# Designing a minibinder against GspS-beta

The target is GspS-beta, the type II secretion system pilot lipoprotein from Vibrio.

Target sequence: MVGLLCSALSILTLSGCASNDEQARQLEILASNRAGILSAGLPLEYGPLQVMSATAKRHVIEIMMIYNDSAPGAKPISDVVSASVSYYCNNPEIKSQLDKGLLYRIKLRNSRGQLMVDEYISAPSCATK

Starting binder sequence: GEEEVEEIMASAVELAAFLIEAFEDVDIDELREVLQRLLDRFFEKAAKSAKSSEERRYYERRPGSLREALEETLEEIAAAFQ

Here is the predicted structure of the unmutated complex.
Amino acid sequence: MVGLLCSALSILTLSGCASNDEQARQLEILASNRAGILSAGLPLEYGPLQVMSATAKRHVIEIMMIYNDSAPGAKPISDVVSASVSYYCNNPEIKSQLDKGLLYRIKLRNSRGQLMVDEYISAPSCATK
Amino acid sequence: GEEEVEEIMASAVELAAFLIEAFEDVDIDELREVLQRLLDRFFEKAAKSAKSSEERRYYERRPGSLREALEETLEEIAAAFQ
């Protein structure tokens, strides 16, 4: 009777571990593929904004941008970031990947290269913003 | 397939999110042109990276669902300006 219970527990444990590893692996593959797609359109310039690179590290997609906040008509950096998080959260495809654990890391530098913003967009970001 | 098109469109929205918020007054026609060129570059790269001629032709055709999704995105952006 004891040996049967141990066998059942071992089976459940192995299934759980394999499932978690596979989900994590698939998310890393998704992040790598998504960053590759993003990079295909870069560098990109619109008004005060230049989007320079998109790279993946594990499940994190890092997007680096240069922002000239002194350009005529430029919005404050904080407003740009806050509104952009809303667009990510309201896009069903992006939101579904955030719910699976995908992270975006947004890095915004000024025209002198100084890092002004380094923020993560995650599923919890959608709840607080 | 169609799953790759959804990923391409999501990538365009990700980049567009910052473009549309960078100005107090956005020129919608200019933004449309930028987004269209962006998508052309995405599909051009995808076709060049394709592993088979069938996959390459798929990306070169620019599937109709992509055009529909782009127009929906532009309509949402236009609505935001009033």
């Amino acid at each position: 009777m004891v040996g049967l219970l141990c066998s059942a527990l071992s089976i459940l444990t192995l299934s759980g571990c394999a499932s978690n590893d596979e989900q994590a692996r698939q998310l890393e593959i998704l992040a790598s593929n998504r960053a590759g797609i993003l990079s295909a359109g870069l560098p990109l310039e619109y008004g005060p904004l230049q989007v320079m690179s998109a790279t993946a590290k594990r499940h994190v997609i890092e997007i680096m941008m240069i922002y000239n906040d002194s350009a005529p008509g430029a919005k404050p950096i904080s407003d740009v970031v806050s509104a952009s998080v809303s667009y990510y959260c309201n896009n069903p495809e992006i939101k579904s990947q955030l719910d699976k654990g995908l992270l975006y890391r947004i890095k915004l530098r000024n025209s002198r290269g100084q890092l002004m913003v380094d923020e993560y967009i995650s599923a919890p970001s959608c709840a607080t913003k | 397939g169609e799953e790759e098109v959804e990923e391409i469109m999501a990538s365009a929205v990700e980049l567009a999110a910052f473009l549309i918020e960078a100005f107090e007054d956005v020129d919608i026609d200019e933004l449309r042109e930028v987004l269209q060129r962006l998508l052309d570059r995405f599909f051009e790269k995808a076709a060049k990276s394709a592993k088979s001629s069938e996959e390459r032709r798929y990306y070169e055709r620019r599937p109709g669902s992509l055009r529909e999704a782009l127009e929906e995105t532009l309509e949402e952006i236009a609505a935001a300006f009033q």

All structures and binding outcomes here are computed predictions, not measurements.

## 1. Glu7Phe + Ser11Asp

The predicted verdict on Glu7Phe + Ser11Asp is a greatly impaired binder. In the starting design, both helix 1 residues lie against target Ile37, and Ser11 also meets target Leu38. The variant cannot be placed reliably, so its contacts are unknown. A charge beside these hydrophobic side chains may be costly, as may the bulky ring. The starting design stays.

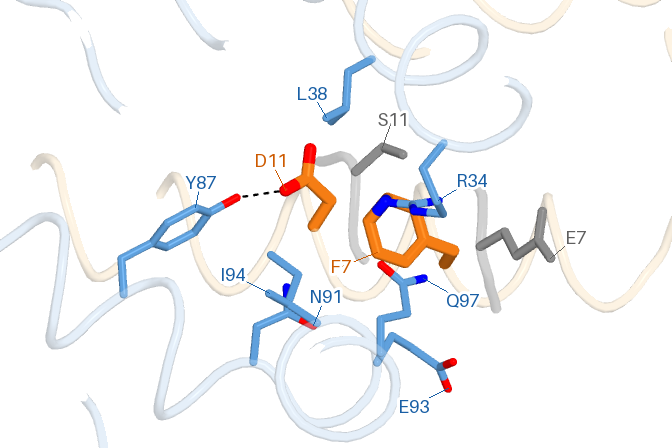
Glu7Phe + Ser11Asp, with old side chains gray, new ones orange and target residues, including Arg34, Leu38 and Glu93, blue. Dashes in these pictures mark polar contacts in a single prediction; only those that persist from model to model count as bonds in the text.

## 2. Phe23Asp + Gly64Asp

With Phe23Asp + Gly64Asp, the binder is predicted to hold the target far more firmly. Phe23, in the loop after helix 1, touches target Tyr46, Gly47, Pro48 and Gly73 and makes a backbone hydrogen bond to target Lys75. Asp23 keeps only Pro48. Position 64, in helix 3, has no lasting target contact in either form. These contacts do not explain the gain, and neither swap can claim it alone. Both are carried forward.

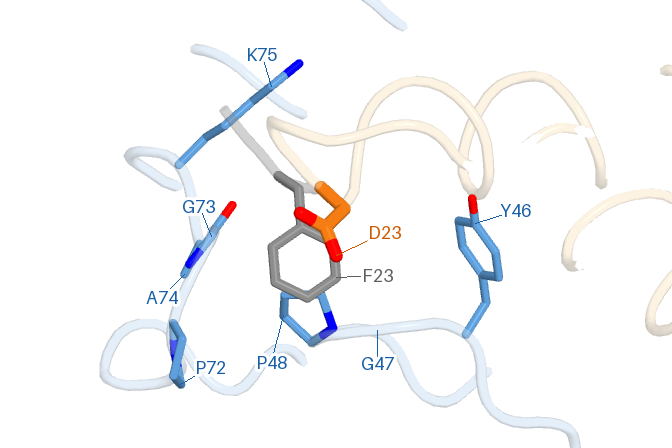
Phe23Asp beside target Tyr46, Pro48, Gly73 and Lys75.

## 3. Leu19Ile + Glu30Asp

The Leu19Ile + Glu30Asp variant is predicted to be a worse binder than the best design so far. In helix 1, Ile19 keeps target Tyr46 and adds target Leu44, while the shorter Asp30 in helix 2 still reaches Tyr46. Elsewhere, binder Glu7 loses a salt bridge to target Arg34. Isoleucine branches close to the backbone and may shift how the helix sits. Neither swap is kept.

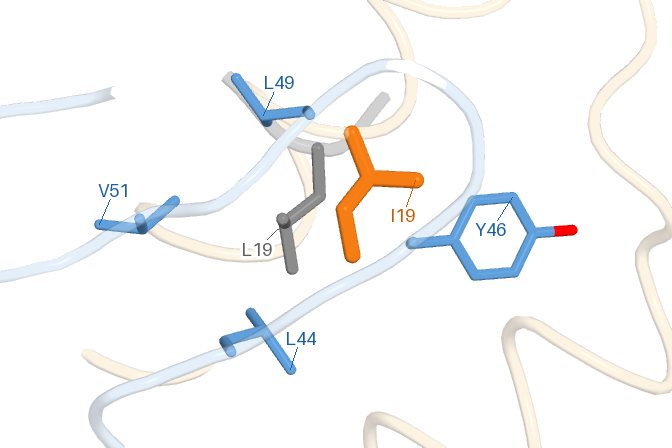
Leu19Ile among target Leu44, Tyr46, Leu49 and Val51.

## 4. Ala10Glu + Glu14Lys + Asp23Arg

In the prediction, Ala10Glu + Glu14Lys + Asp23Arg seems to hurt binding badly. Glu14 in helix 1 forms a salt bridge with target Arg34, and Lys14 puts a like charge there instead. Glu10 makes its own bridge to Arg34 but sits near the negative target Glu93. In the loop, Arg23 adds target Tyr46 and Gly47. Charge repulsion is a plausible cause, and the swaps are dropped.

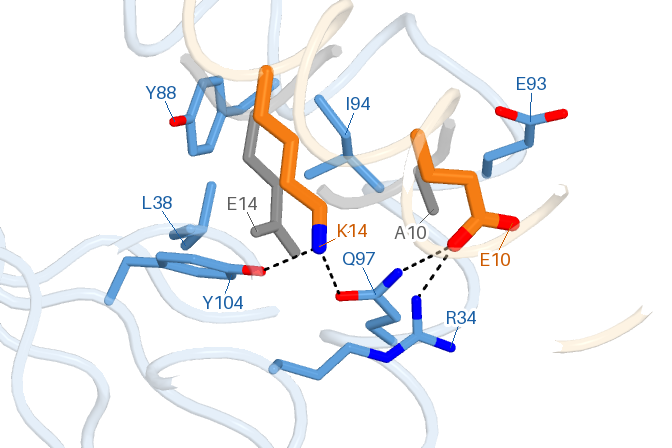
Ala10Glu + Glu14Lys near target Arg34, Glu93, Gln97 and Tyr104.

## 5. Ser11Tyr + Leu15Tyr

For Ser11Tyr + Leu15Tyr, the computed verdict is a severely impaired binder. Before the swaps, Ser11 touches target Ile37 and Leu38, and Leu15, a helical turn along, nestles among target Leu38, Leu44 and Val51. No dependable arrangement emerges for the variant. This face of helix 1 may lack room for the rings, and neither is kept.

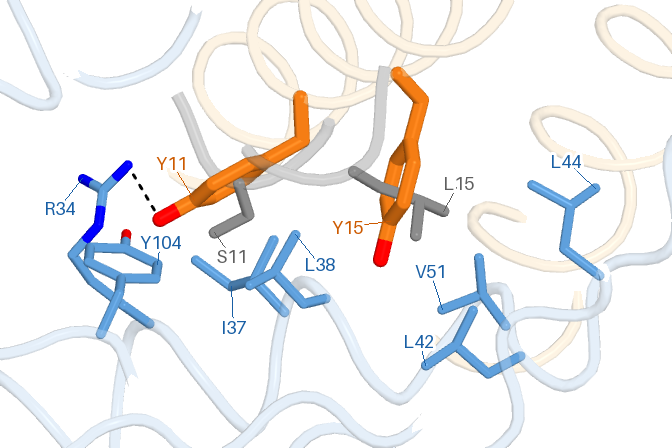
Ser11Tyr + Leu15Tyr with target Ile37, Leu38, Leu44 and Val51.

## 6. Phe42Met + Ser53Glu

With Phe42Met + Ser53Glu, the binder is expected to grip the target more firmly. Phe42 in helix 2 rests on target Ile37 and Ala40, whereas Met42 meets target Leu38 and Ala40. A flexible chain may follow this target helix better than a rigid ring. Position 53 in helix 3 makes no persistent contact, though glutamate could help by favoring a helix. Both swaps are carried forward.

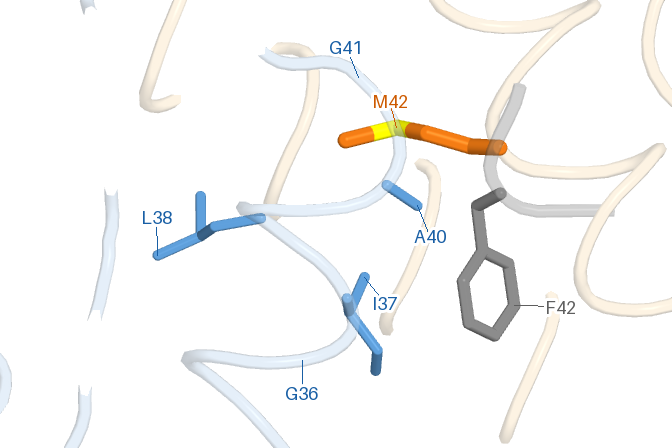
Phe42Met against target Ile37, Leu38, Ala40 and Gly41.

## 7. Asp23Ile

The Asp23Ile variant is modelled as a far worse binder than the best design so far. Ile23 keeps target Pro48 and adds target Tyr46, while binder Val26 loses its contact with that tyrosine. This lone swap shows that the loop position matters. Aspartate may suit the turn, or its exposure to water, better than a branched hydrophobic residue. Asp23 stays.

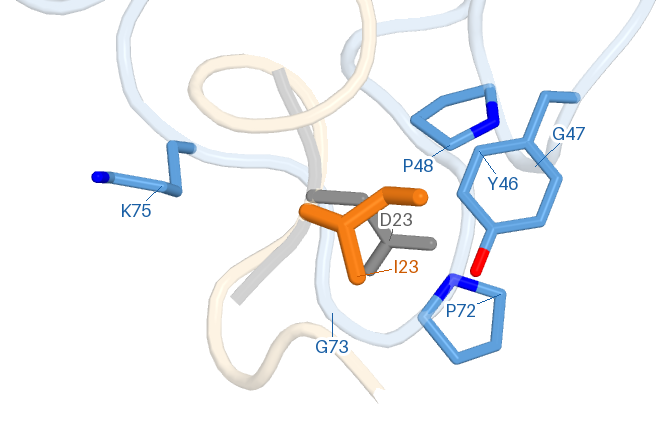
Asp23Ile beside target Tyr46, Pro48 and Gly73.

## 8. Ala10Val + Glu30Leu + Val34Gly

As modelled, Ala10Val + Glu30Leu + Val34Gly seems to weaken binding sharply. Val10 makes fuller contact than alanine, reaching target Arg34 and Glu93. In helix 2, Leu30 cannot make the hydrogen bond that Glu30 offers target Tyr46. Val34 grazes target Leu44, Glu45 and Tyr46, and Gly34 only Leu44. The lost bond and glycine's tendency to loosen helices could both contribute. None of the swaps is kept.

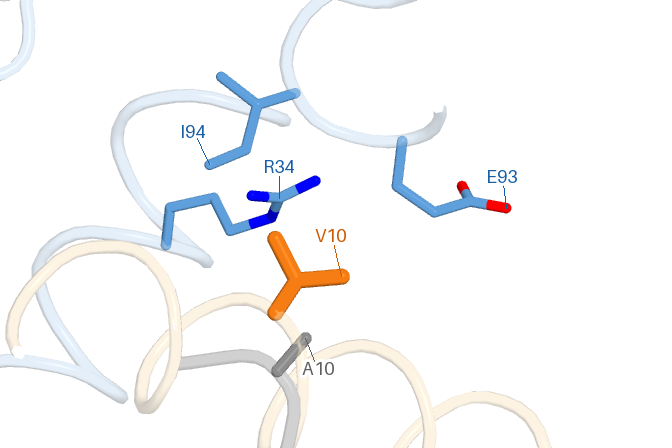
Ala10Val near target Arg34, Glu93 and Ile94.

## 9. Glu21Ile

The predicted verdict on Glu21Ile is an improved binder. Near the end of helix 1, Glu21 touches target Ala83 and hydrogen-bonds to target Ser84. Ile21 gives up that bond, lies against target Val80, Ala83 and Tyr87, and makes a backbone hydrogen bond to target Lys75. This largely nonpolar patch probably suits a hydrocarbon better than a charge that must shed water. Ile21 is carried forward.

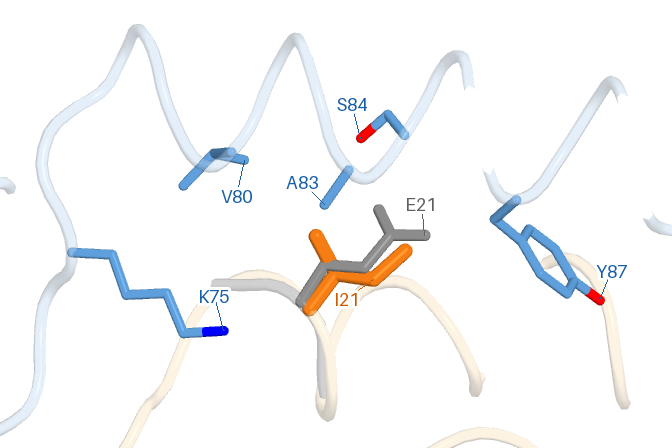
Glu21Ile with target Lys75, Val80, Ala83, Ser84 and Tyr87.

## 10. Met42Trp + Lys45Phe

With Met42Trp + Lys45Phe, the binder is predicted to hold the target much less firmly. In helix 2, Trp42 retains methionine's current partners, target Ile37, Ala40 and Gly41, and adds a hydrogen bond to the Ile37 backbone. Lys45 touches Ala40 and bonds to the backbone of target Gly36, but Phe45 does neither. That loss or tryptophan's bulk may be responsible, and both swaps are dropped.

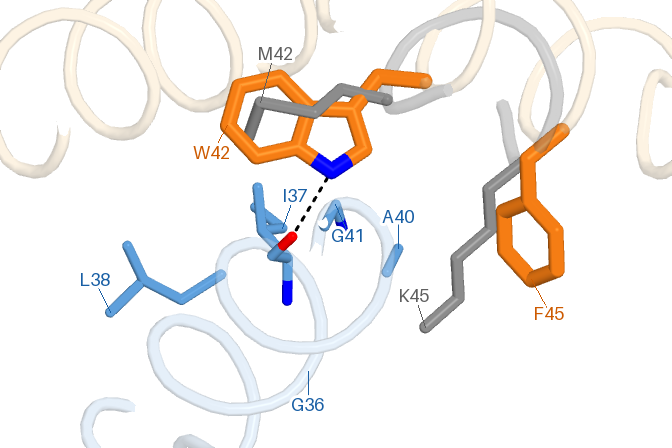
Met42Trp + Lys45Phe along target Gly36, Ile37, Ala40 and Gly41.

## 11. Ala10Ile + Leu15Phe

The Ala10Ile + Leu15Phe variant is computed to bind far worse than the best design so far. Ile10 loses alanine's contact with target Glu93. Leu15 touches target Leu38 and Leu42, whereas Phe15 leaves Leu42 and reaches target Ile63, Tyr88 and Tyr104. Binder Glu14 loses its salt bridge to target Arg34 and hydrogen bond to Tyr88, suggesting that the ring displaces its neighbour. Neither swap is kept.

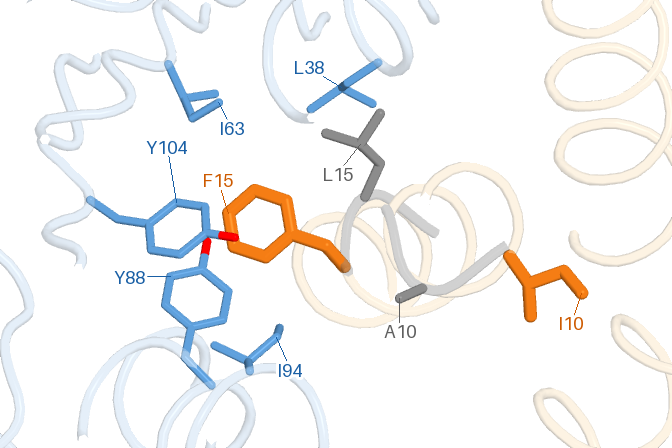
Ala10Ile + Leu15Phe, with the old binder laid onto the new pose, near target Leu38, Ile63, Tyr88 and Tyr104.

## 12. Ile21Met + Ile77Trp

In the prediction, Ile21Met + Ile77Trp seems to hurt binding. Met21 keeps target Ala83 and Tyr87 but trades target Val80 for Ser84. Ile77 leans on Tyr87 from helix 3, while Trp77 finds no stable contact with the target. Poorer nonpolar packing at either position could explain the result, so both isoleucines stay.

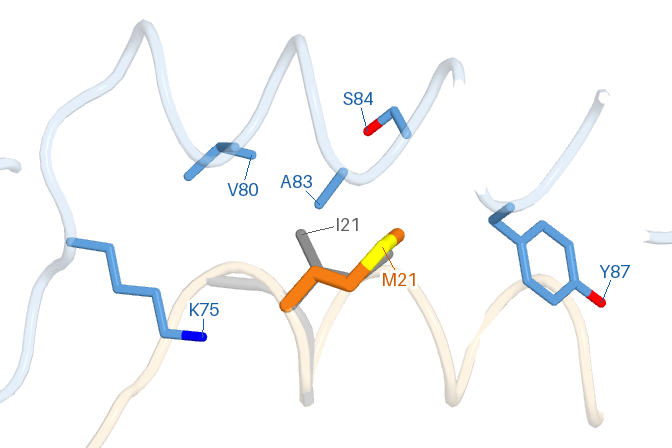
Ile21Met beside target Val80, Ala83, Ser84 and Tyr87.

## 13. Pro63Gln

For Pro63Gln, the computed verdict is an impaired binder. Neither residue at this helix 3 position keeps contact with the target, so direct contacts offer no explanation. Binder Glu14 does lose target Leu38 and Tyr104, hinting at an effect passed through the fold. Pro63 stays.

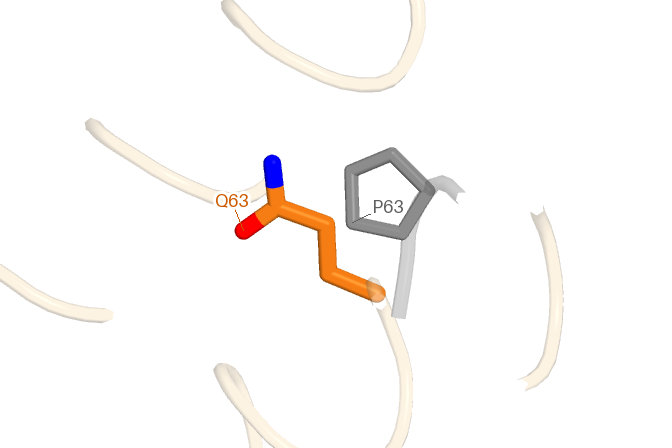
Pro63Gln, with no target residue close enough to be drawn.

## 14. Ile8Met + Leu19Phe

With Ile8Met + Leu19Phe, the binder is expected to hold the target less firmly. In helix 1, Met8 settles against target Ile37, which Ile8 only brushes. Phe19 keeps target Leu44, Tyr46 and Leu49 and adds Glu45 and Val51 of the same target strands. Binder Glu14, however, loses its hydrogen bond to target Tyr104. Extra local contact may come at the expense of the whole helix's fit. The swaps are dropped.

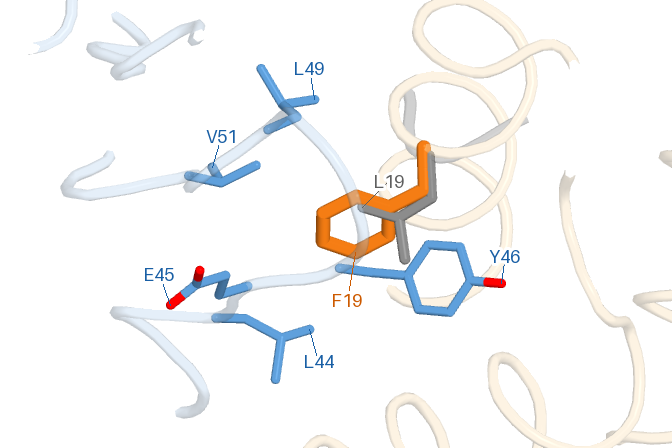
Leu19Phe against target Leu44, Glu45, Tyr46, Leu49 and Val51.

## 15. Ala10Val + Ile21Ala

The Ala10Val + Ile21Ala variant is predicted to be a worse binder than the best design so far. Val10 adds a contact with target Arg34. Ala21 keeps the backbone bond to target Lys75 but no longer reaches target Val80 or Tyr87. An underfilled patch is a reasonable inference, although Val10 may share the blame. Neither swap is kept.

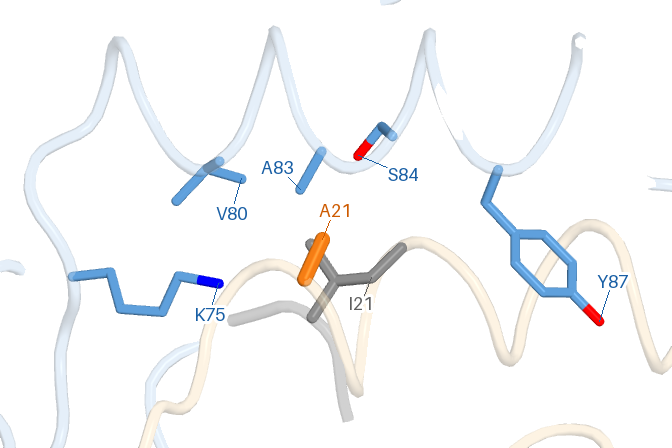
Ile21Ala with target Lys75, Val80, Ala83 and Tyr87.

## 16. Ala16Asp + Ala22Ser

As modelled, Ala16Asp + Ala22Ser seems to damage binding greatly. Ala16 in helix 1 just reaches target Leu44, and Asp16 has no lasting contact. Ser22 retains alanine's contacts with target Leu49 and Tyr67 and adds a backbone bond to target Lys75. These small changes explain little. Binder Ile77 and Phe81 lose target Tyr87 and Ala83 respectively, so the added polarity may disturb how helix 3 sits. Both alanines stay.

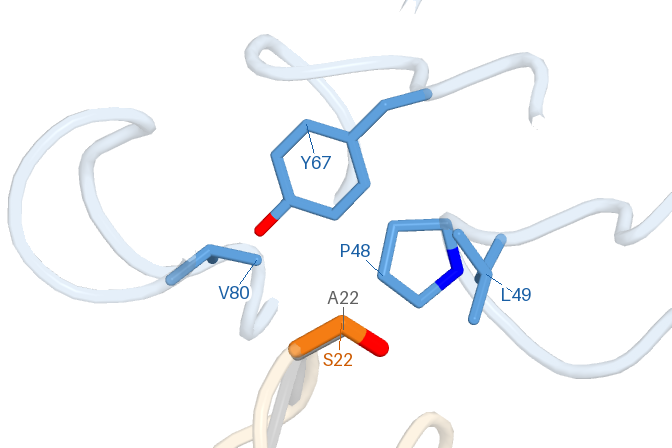
Ala22Ser among target Pro48, Leu49, Tyr67 and Val80.

## 17. Glu14Asp + Phe18Tyr

The predicted verdict on Glu14Asp + Phe18Tyr is an impaired binder. Asp14 keeps the salt bridge to target Arg34 but hydrogen-bonds to target Tyr87 and Asn91 in place of Tyr88 and Tyr104. A turn along helix 1, Tyr18 keeps target Met65 and Tyr88, adds target Ile63 and hydrogen-bonds to Tyr88. The shorter acid may reach less useful partners, or the hydroxyl may be costly to bury. Both swaps are dropped.

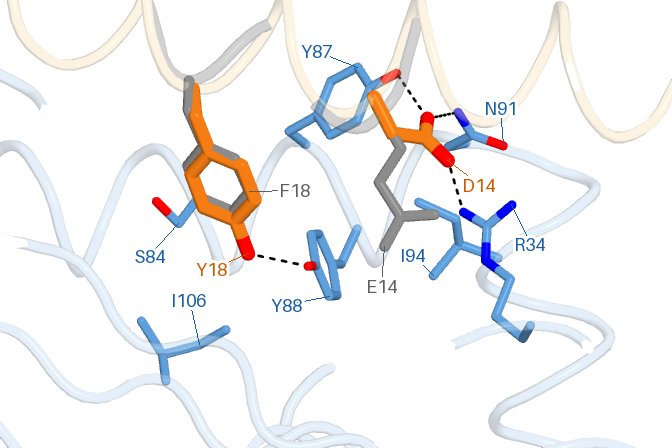
Glu14Asp + Phe18Tyr near target Arg34, Tyr87, Tyr88 and Asn91.

## 18. Leu38Ala

With Leu38Ala, the binder is predicted to hold the target about as firmly. Binder Leu38, in helix 2, touches target Gly41 and Leu44, and alanine keeps Leu44, so bulk here appears dispensable. Binder Glu14 also loses its salt bridge to target Arg34, which cautions against treating that bridge as essential. The swap is not carried forward.

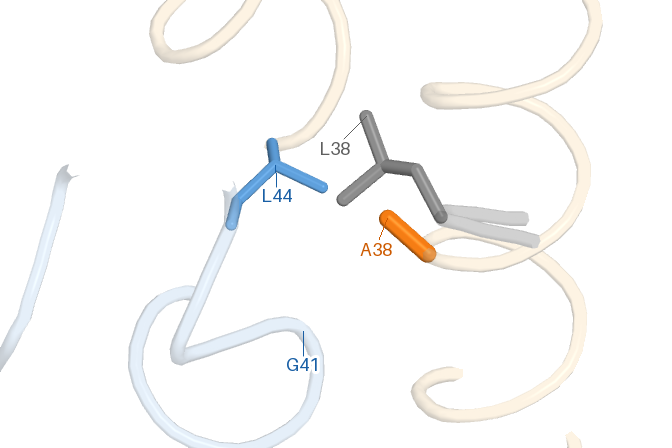
Binder Leu38Ala beside target Gly41 and Leu44.

## 19. Ser11Ala + Phe18Leu + Phe81Tyr

The Ser11Ala + Phe18Leu + Phe81Tyr variant is predicted to be a better binder than the best design so far. Ala11 gives up serine's hydrogen bond to target Arg34 but stays on target Leu38. Leu18 keeps target Tyr88 and loses target Met65. In helix 3, Tyr81 keeps target Tyr87 and trades target Ala83 for Ser86. Alanine and leucine favor helices and may seat helix 1 more comfortably, but no swap is isolated. All are carried forward.

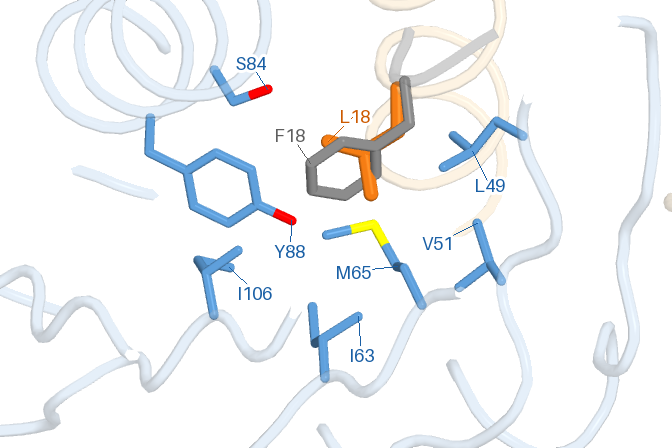
Phe18Leu among target Ile63, Met65, Tyr88 and Ile106.

## The resulting design

Variant 19 is the best design overall and is predicted to bind far better than the start. It carries Ser11Ala + Phe18Leu + Glu21Ile + Phe23Asp + Phe42Met + Ser53Glu + Gly64Asp + Phe81Tyr.

Final sequence: GEEEVEEIMAAAVELAALLIIADEDVDIDELREVLQRLLDRMFEKAAKSAKSEEERRYYERRPDSLREALEETLEEIAAAYQ

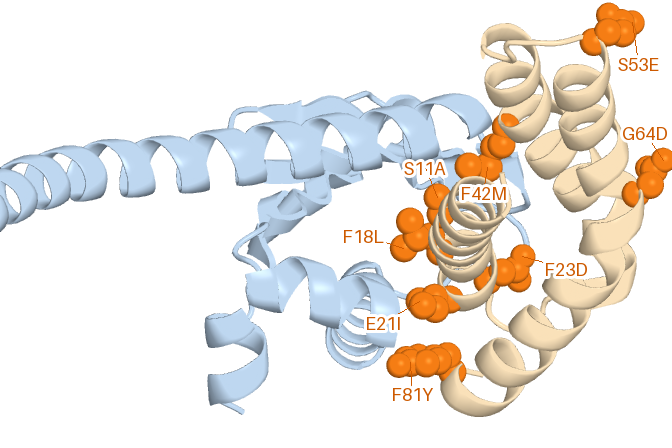
The whole final complex, with the target pale blue, the binder pale orange and side chains that differ from the start as orange spheres.

## What this target wants from a binder

The predictions favor an interface carried by helix 1, with small or medium nonpolar side chains. Binder Ala11 and Leu15 cover target Leu38, binder Leu18 meets target Tyr88, and binder Leu19 and Ala22 lie on the target strands around Leu49. At binder position 21, facing target Ala83 and Tyr87, isoleucine is favored over glutamate in a direct comparison. Amid these sits binder Glu14, long enough to reach target Arg34, Tyr88 and Tyr104.

In the binder's loop, the predictions strongly favor Asp23 over isoleucine. Helix 2 adds Glu30 against target Tyr46, and Met42 and Lys45 around target Ala40, while binder position 38 tolerates alanine. Helix 3 brings Ile77 and Tyr81 to target Tyr87, and its Pro63 is favored over glutamine despite making no lasting contact.

The predictions argue against aromatic rings at binder positions 11, 15 and 19, tryptophan at 42 or 77, a reversed charge or shorter acid at 14, and added polarity at 16 and 22. These warnings come from combined swaps, so each is tentative. Across the variants, a side chain that touches more of the target often accompanies weaker predicted binding, so each swap is best judged by the fit of the whole interface.